The target is a lipocalin-like domain-containing protein from Zhouia.

Target sequence: MRSFLYLIAFIFLFTNCTTPVKEQINSLNGYWEIHKVEFPSGETKTYDINKFVDFIELKTDTSGIRKKLAPKIDGSFSSNNDHEDFRVSIQNKHLYLIYSTPFAEWKEEVLKVNKDQLIVINKEKLKYFYKRYKKLTLN

Starting minibinder sequence: QPPPLSDFSPFERRLADILREIRRELGKDWDPKTAHRELRKALRERADKDPEWALLLRPGYFSADLFERMFRFVEAE

Modelled complex:
């Protein structure tokens, strides 16, 4: 009787420890609209209307692409086919996107990602604040 | 053959100007990886003074494909 209760508690602890990271990584997927940049000085610039959205698509559990898309009035997107390949890395409980091109490799740290927000900081200490892109619907 | 400058956006024309300066400074050291590194450094320095440059440092905005097109354009001049 008591050994069964300890087993249940043990299983419960393990499932709670692993779920948030996988959900964070999966939350990277989708369309992101920049709304704020914070500079190393602490100064900020806000953006209300954007010509482009950032699109992130995971190709595996730990790799994906990122590119800009231009929303069109009909709800589709146009693209110039430019993109950046990335891999996902966790180092000392910090989540990183590591971009690699023929010319360079660099990373940004994911400070927050969920269904609503993406916040990243690069090595230059520029902090980018995104919200989920939502199409305007006519009701 | 590279496209004429008139086909480039105002942003791409400003990149070409920066790359021309880098080509002049590098001389014999002009190569894609070195030019890319110097250009990224120059863009970061501009982002400190002009917030619109900070948006261009986002992944997919100064892509490898954009850089290669601009590098070949400047090289062919």
């Amino acid at each position: 009787m008591r050994s069964f209760l300890y087993l249940i508690a043990f299983i419960f602890l393990f499932t709670n420890c692993t779920t948030p990271v996988k959900e964070q990584i999966n939350s990277l997927n989708g369309y992101w609209e920049i709304h704020k940049v914070e500079f190393p000085s602490g100064e900020t610039k806000t953006y209300d209307i954007n010509k482009f959205v950032d699109f992130i698509e995971l190709k595996t559990d730990t790799s994906g692409i990122r590119k800009k898309l231009a929303p069109k009035i009909d709800g589709s997107f146009s693209s110039n086919n430019d993109h950046e390949d990335f891999r996902v890395s966790i180092q000392n409980k910090h989540l990183y996107l590591i971009y690699s091109t023929p010319f360079a490799e660099w990373k940004e740290e994911v400070l927050k990602v969920n269904k609503d927000q993406l916040i990243v900081i690069n090595k230059e200490k520029l902090k980018y604040f995104y919200k989920r892109y939502k199409k305007l619907t006519l009701n | 053959q590279p496209p004429p400058l008139s086909d480039f956006s105002p942003f791409e024309r400003r990149l070409a100007d920066i790359l021309r300066e880098i080509r002049r400074e590098l001389g014999k050291d002009w190569d894609p990886k070195t030019a890319h590194r110097e250009l990224r450094k120059a863009l970061r320095e501009r982002a400190d003074k002009d917030p619109e440059w900070a948006l261009l440092l986002r992944p997919g905005y100064f892509s490898a494909d954009l850089f290669e097109r601009m590098f070949r354009f400047v090289e062919a001049e």

All structures and binding effects described here were predicted by computation, and none was measured.

## Variant 1

The binder substitutions K33M, R44M and P59D sharply decreased predicted affinity. In the parent sequence, K33 lay against target F103, R44 hydrogen-bonded to the backbone of target E124, and the loop residue P59 rested on target R66, E84 and Y99. The variant could not be placed reliably, so its contacts were unknown. Methionine cannot donate arginine's hydrogen bond, and aspartate may have loosened the loop while bringing a negative charge near target E84.

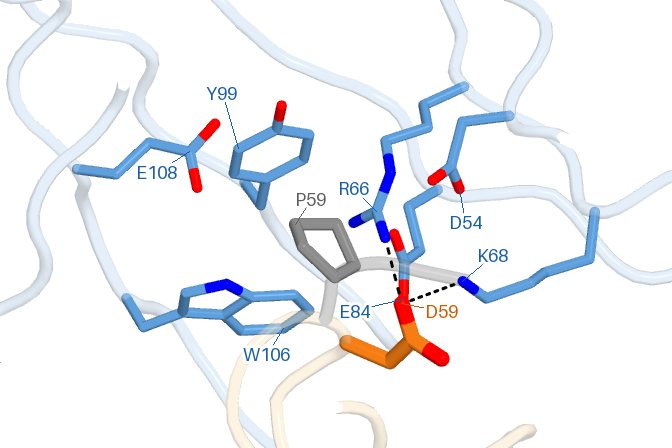
P59D near target R66, E84 and Y99, with the old side chain in gray, the new one in orange and target residues in blue. Each close-up shows one of several predicted models, with close polar atoms joined by dashes; the text goes by what most predictions agree on, which may be fewer bonds.

## Variant 2

With P32W, L57D and Y61I, the binder ranked far lower, and its position on the target became uncertain. P32 had touched target F103, while L57 only grazed target L126 and Y128. The loop residue Y61 had packed against target F52, D54 and K68 and hydrogen-bonded to D54. Isoleucine has neither ring nor hydroxyl, a plausible cost, although three simultaneous substitutions prevented assigning the loss to one.

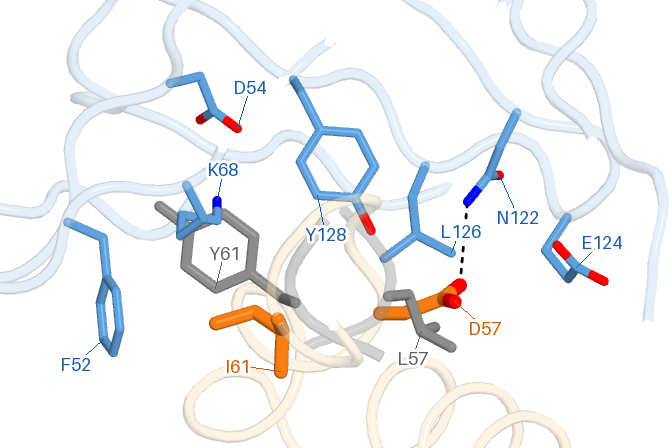
Y61I and L57D with target F52, D54, K68, L126 and Y128.

## Variant 3

L57A, Y61F and F62G were predicted to diminish binding greatly. No dependable complex emerged. Phenylalanine kept the ring at position 61 but lacked the hydroxyl for bonding to target D54. L57 and F62 had made little contact with the target, yet such large hydrophobic residues can support the binder's own fold, and trimming them may have left the loop less well organized.

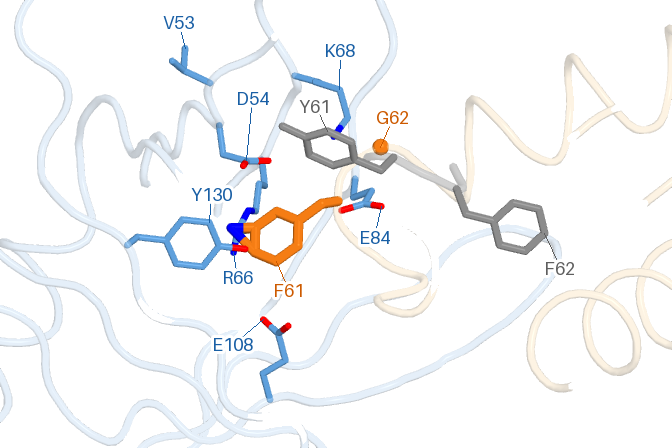
Y61F and F62G with target D54, R66, K68 and E84.

## Variant 4

Substituting L66T, F67V and R69Y in helix 4 left the binder much less likely to bind, by the model, which found no convincing arrangement for it. L66 had brushed target D82, F67 had packed against target F103, and R69 had formed a salt bridge with D82. Tyrosine cannot replace that charge pair. Threonine and valine, which branch close to the backbone, may also have weakened the helix.

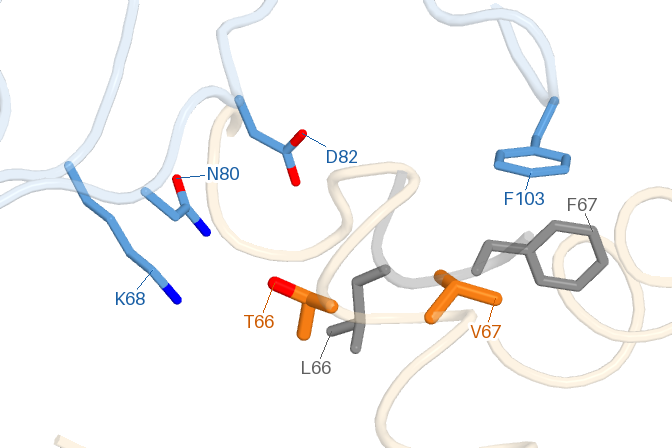
F67V and L66T near target N80, D82 and F103.

## Variant 5

Predicted binding was greatly reduced by H36Y, L57E and Y61A. H36, in helix 2, had rested against target F103. Alanine removed nearly all of the Y61 side chain that met target F52, D54 and K68, and glutamate put a charge at position 57, near target L126 and Y128. Without a trustworthy model of the complex, the individual effects could not be separated.

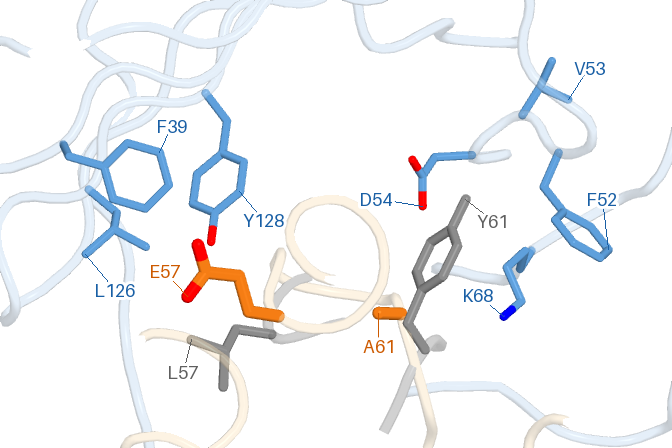
Y61A and L57E with target F52, D54, K68, L126 and Y128.

## Variant 6

The combination R44H, L55Q and G60D ranked far below the parent sequence and had no well-defined binding mode. Histidine may have been too short to reach the backbone of target E124 as R44 had. Glutamine introduced a polar amide where L55, in helix 3, had covered hydrophobic target I34 and Y47. G60 had lain close to target D82 and E84, which might repel an aspartate.

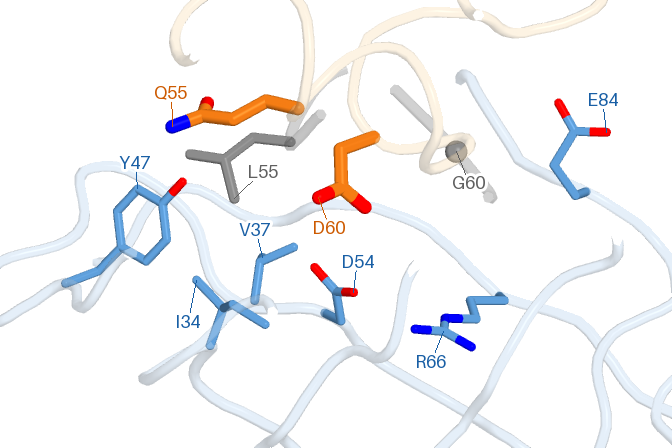
G60D and L55Q, laid onto the parent's pose, with target I34, Y47, R66 and E84.

## Variant 7

A47N, L55M and R58Q caused a steep decrease in predicted affinity. The binder's placement was again unresolved. A47 had only skimmed target F39, and methionine preserved the hydrophobic character of L55, though not its shape. The loop residue R58 had done two jobs, packing against target I34, Y128 and Y130 and forming a salt bridge with target D54. A shorter, neutral glutamine was unlikely to do both.

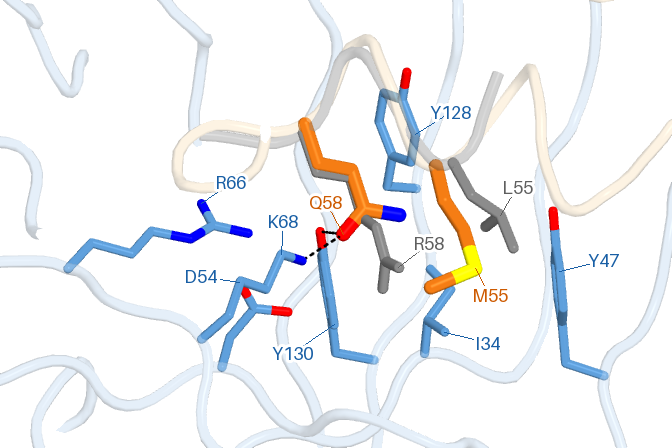
R58Q and L55M with target I34, Y47, D54, Y128 and Y130.

## Variant 8

The variant carrying A47D, P51N and Y61F ranked much lower. D47 made no lasting target contact, and position 51 shifted from target K45 to F39. F61 still touched target K68 but lost the tyrosine's contacts with target F52 and D54, including the hydrogen bond.

Nearby, a backbone hydrogen bond to target E84 passed from binder A64 to G60, and P59 lost contact with E84. New contacts from binder H36 to target A104 and binder D65 to target D82 did not compensate. The pattern suggested that the tyrosine hydroxyl helped seat the loop, although Y61F was never tested alone.

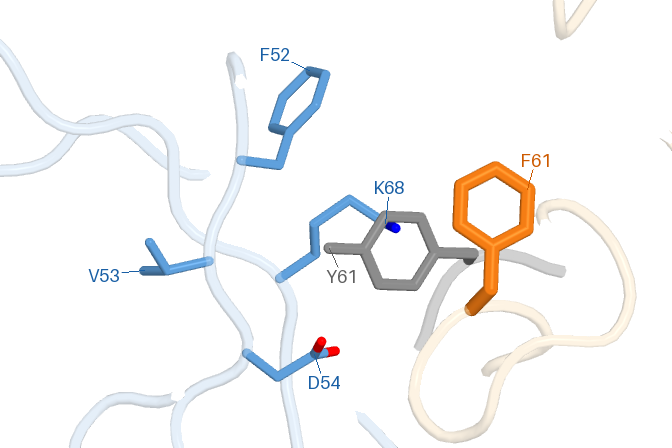
Y61F with target F52, V53, D54 and K68.

## Variant 9

R44W, F67L and R69E reduced predicted binding. W44 spread across target P40, E124 and L126 but gave up the hydrogen bond to the E124 backbone. L67 remained against target F103, whereas the charge reversal at position 69 abolished the salt bridge with target D82. Binder A64 gained contact with target P102 but lost its backbone bond to target E84, and P59 and Y61 also lost some packing. Added hydrophobic contact apparently did not repay the lost polar interactions.

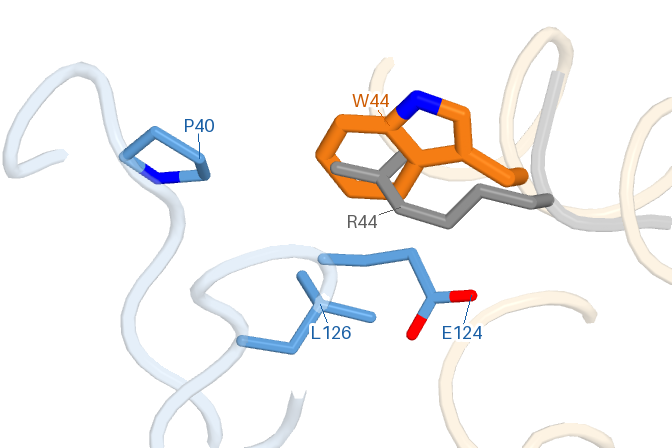
R44W with target P40, E124 and L126.

## Variant 10

P59M, S63G and D65E made binding far less likely, by the model, and yielded no reliable structure of the complex. P59 had packed on target R66, E84 and Y99, and S63 had hydrogen-bonded to target D82. Replacing proline and adding glycine both tend to make a loop more flexible, which may have raised the cost of ordering it. Glutamate also preserved the negative charge that D65 had held close to target D82.

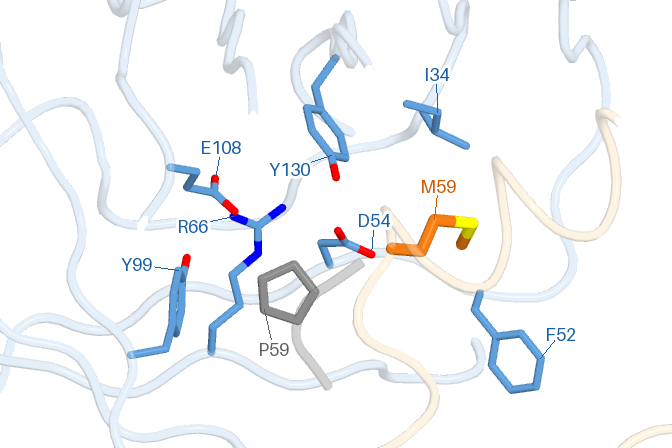
P59M, laid onto the parent's pose, with target R66, Y99 and E108.

## Variant 11

Predicted affinity fell steeply with R44K, L57M and A64N, and the model could not settle on a bound position. The first two substitutions were chemically conservative, keeping a positive charge near target E124 and a hydrophobic residue near target L126. A64, in helix 4, had fitted against target T101 and F103 while its backbone bonded to target E84. Asparagine may have been too large for that space.

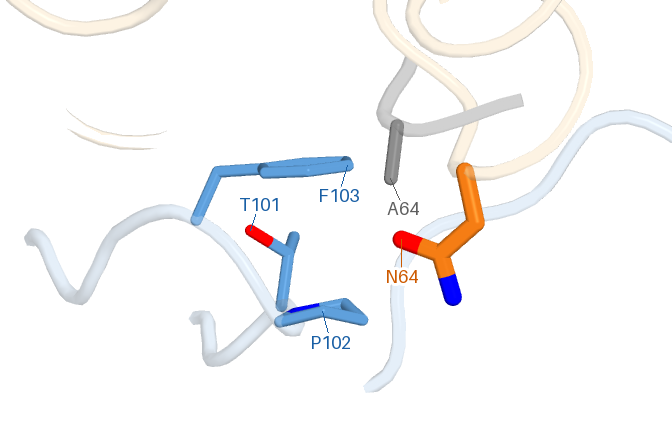
A64N, laid onto the parent's pose, with target T101, P102 and F103.

## Variant 12

F11D, E12Q and D65P were predicted to boost binding greatly, and this variant became the parent sequence. Positions 11 and 12, in helix 1, had no persistent target contact before or after. At position 65, an aspartate close to target D82 gave way to a proline that packed against it. Binder S63 lost its hydrogen bond and packing with D82 and moved against target E84.

Relief of charge repulsion was a plausible explanation, and proline often suits the first turn of a helix. An indirect contribution from the helix 1 substitutions could not be excluded.

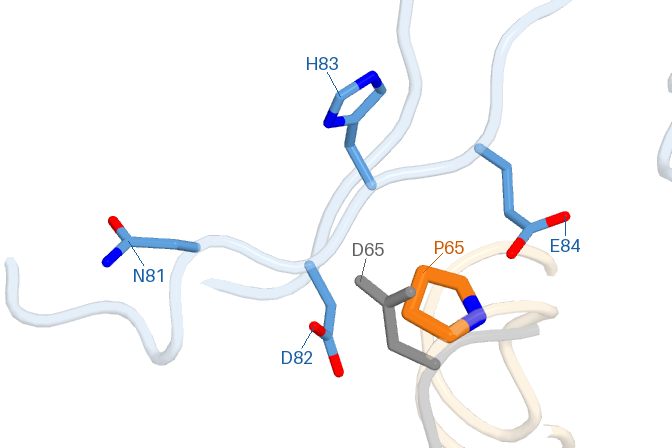
D65P with target N81, D82, H83 and E84.

## Variant 13

Against the new parent sequence, K33E, R58Q and S63T ranked far lower. Position 33 left target F103 and only grazed target P102. Q58 hydrogen-bonded to target E108 and Y130 and stayed against Y128, but lost the arginine's salt bridge with target D54 and its packing on I34 and Y130. T63 touched target E84 and restored a hydrogen bond to target D82.

Binder P51 and A54 gained contacts with target Y47 and F39, respectively, while R40 lost a salt bridge and R44 a hydrogen bond, both to target E124. As in variant 7, the result was consistent with a need for arginine's length and charge at position 58.

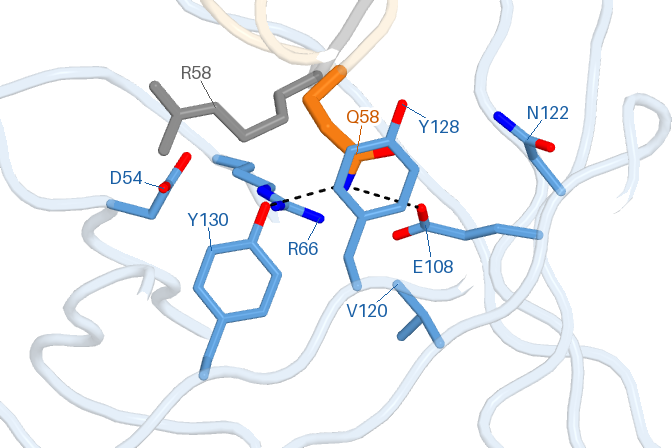
R58Q with target D54, E108, Y128 and Y130.

## Variant 14

R44Y, A54L and A64E greatly diminished predicted binding, leaving no credible bound arrangement. R44 had contacted target E124 and L126. Both alanines had approached the target closely enough for backbone hydrogen bonds, A54 to target Y128 and A64 to target E84. Larger side chains may have obstructed that approach, and glutamate would also have placed a like charge near E84.

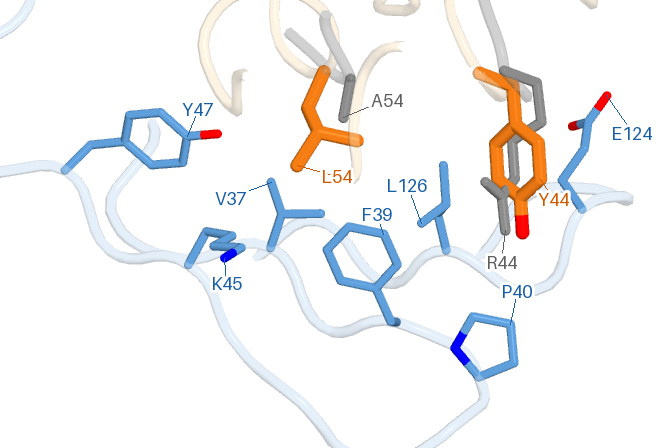
A54L and R44Y with target F39, Y47, E124 and L126.

## Variant 15

A large decrease in predicted affinity followed L57N, A64V and F67T. The new contacts could not be determined. Valine added bulk where A64 had met target T101 and F103, and threonine removed the F67 ring that lay against F103. Asparagine replaced L57, which had scarcely touched the target. All five variants altering L57 had ranked far lower, perhaps reflecting a role in the fold, though each carried other substitutions.

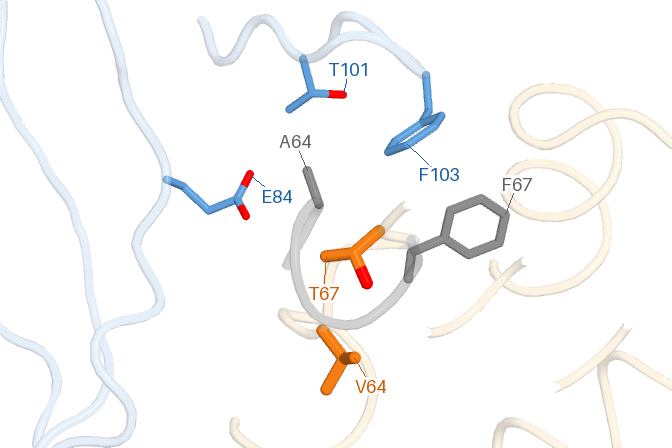
A64V and F67T, laid onto the parent's pose, with target E84, T101 and F103.

## Variant 16

With K33E, H36Y and R44Q, all in helix 2, predicted binding improved, and the variant became the parent sequence. E33 kept the contact with target F103, and the larger ring of Y36 reached target A104 as well as F103. Q44 still packed on target E124 but left L126, and exchanged the bond to the E124 backbone for one to target N122.

Binder R40 traded its salt bridge with E124 for packing on target W106, D48 met target P40, and the P51 backbone bonded to target Y47. Binder A47 and P59 lost contact with target F39 and E108, respectively. Helix 2 appeared to have found a better fit, but no single substitution could be credited. K33E and H36Y had each appeared in a much lower-ranking variant, showing how a combination can obscure the worth of its parts.

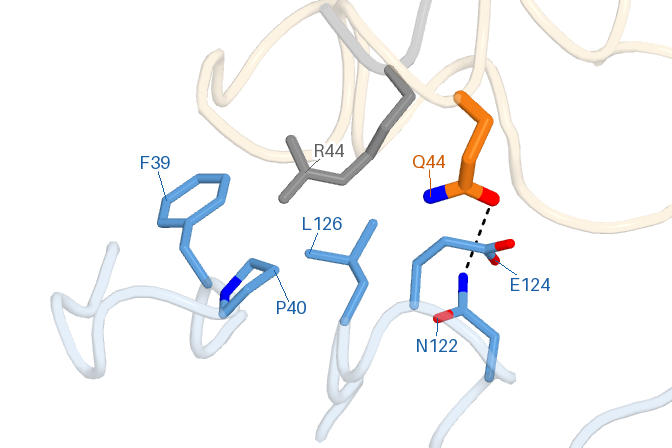
R44Q with target N122, E124 and L126.

## Variant 17

Y36V, R40Q and E68L ranked far below the updated parent sequence, with no reliably modelled complex. Y36 had covered target F103 and A104, R40 had lain against target W106, and E68 had touched F103. Shortening the first two side chains probably withdrew contact from this aromatic patch. Leucine at position 68, though hydrophobic, did not rescue the combination.

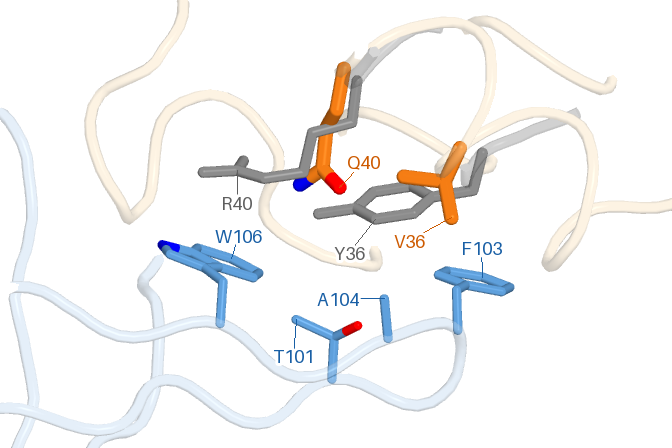
Y36V and R40Q, laid onto the parent's pose, with target F103, A104 and W106.

## Variant 18

The substitutions D48E, L55V and E68H were predicted to weaken binding severely. D48 had packed on target P40, L55 on target I34 and Y47, and E68 on target F103. The model gave no dependable placement, so the cause remained unclear. Valine is shorter than leucine and, taken with the glutamine and methionine variants, suggested that position 55 needed a particular shape as well as hydrophobicity.

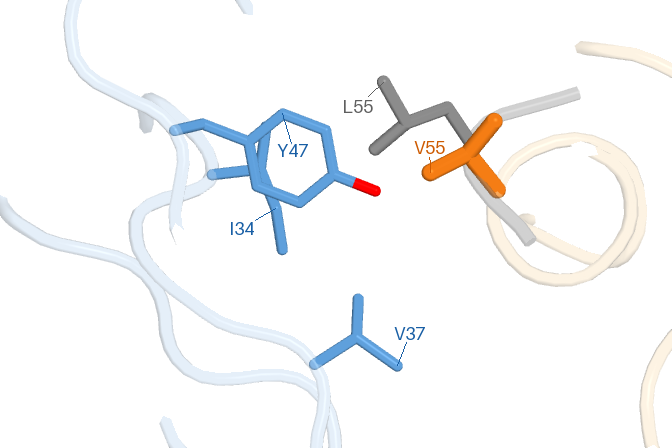
L55V with target I34, V37 and Y47.

## Variant 19

R37L, S63G and P65E left the binder far less likely to bind, by the model. Position 37 was marginal both before and after, grazing target A104. G63 gave up most of the serine's contact with target E84, and E65 replaced proline's packing on target D82 with a like charge beside it.

The salt bridge from binder R69 to D82 disappeared, as did the bond from the A64 backbone to E84 and the contact of D48 with target P40. Only binder A54 gained a contact, with target F39. These changes supported the inference that negative charge at position 65 was unfavorable.

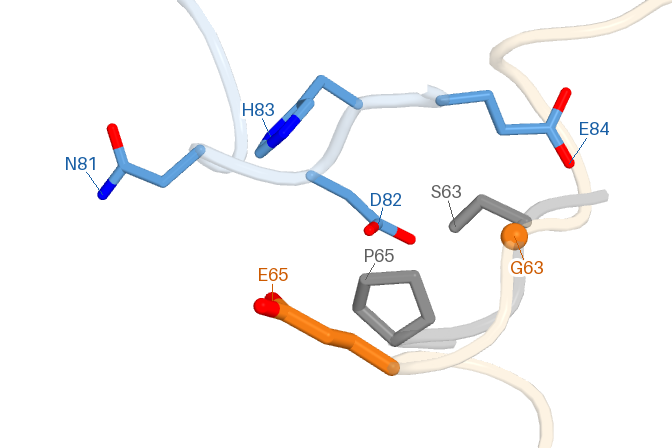
P65E and S63G with target D82, H83 and E84.

## What the target favors

Variant 16 was the best design overall. It carried F11D, E12Q, K33E, H36Y, R44Q and D65P, ranked far above the starting sequence, and had a confidently predicted interface.

Final sequence: QPPPLSDFSPDQRRLADILREIRRELGKDWDPETAYRELRKALQERADKDPEWALLLRPGYFSAPLFERMFRFVEAE

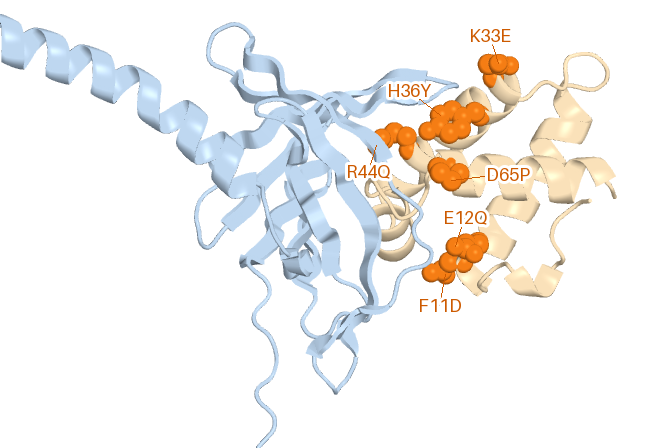
The final complex, with the target in pale blue, the binder in pale orange and side chains differing from the start as orange spheres.

The predictions favored a binder that combined close packing with well-placed polar groups, although every substitution was judged in combination. In the central loop, they favored arginine at 58 and tyrosine at 61, both engaging target D54 while packing against aromatic residues, with proline at 59 against target R66 and Y99. Leucine at 55 suited target I34 and Y47. Small alanines at 54 and 64 allowed backbone hydrogen bonds to target Y128 and E84.

Target F103 was surrounded by binder P32, E33, Y36, A64, F67 and E68, with aromatic rings favored at 36 and 67. Nearby, a long arginine at 40 suited target W106, and glutamine at 44 supplied a hydrogen bond to target N122. Beside acidic target D82, the predictions favored neutral proline at 65 and positive arginine at 69.

They disfavored acidic residues at 65 or 69, added bulk at 54 or 64, and loss of the charge at 58 or the hydroxyl at 61. Replacing L57 or introducing glycine at 62 or 63 also accompanied large predicted losses, so even residues with little target contact appeared worth preserving.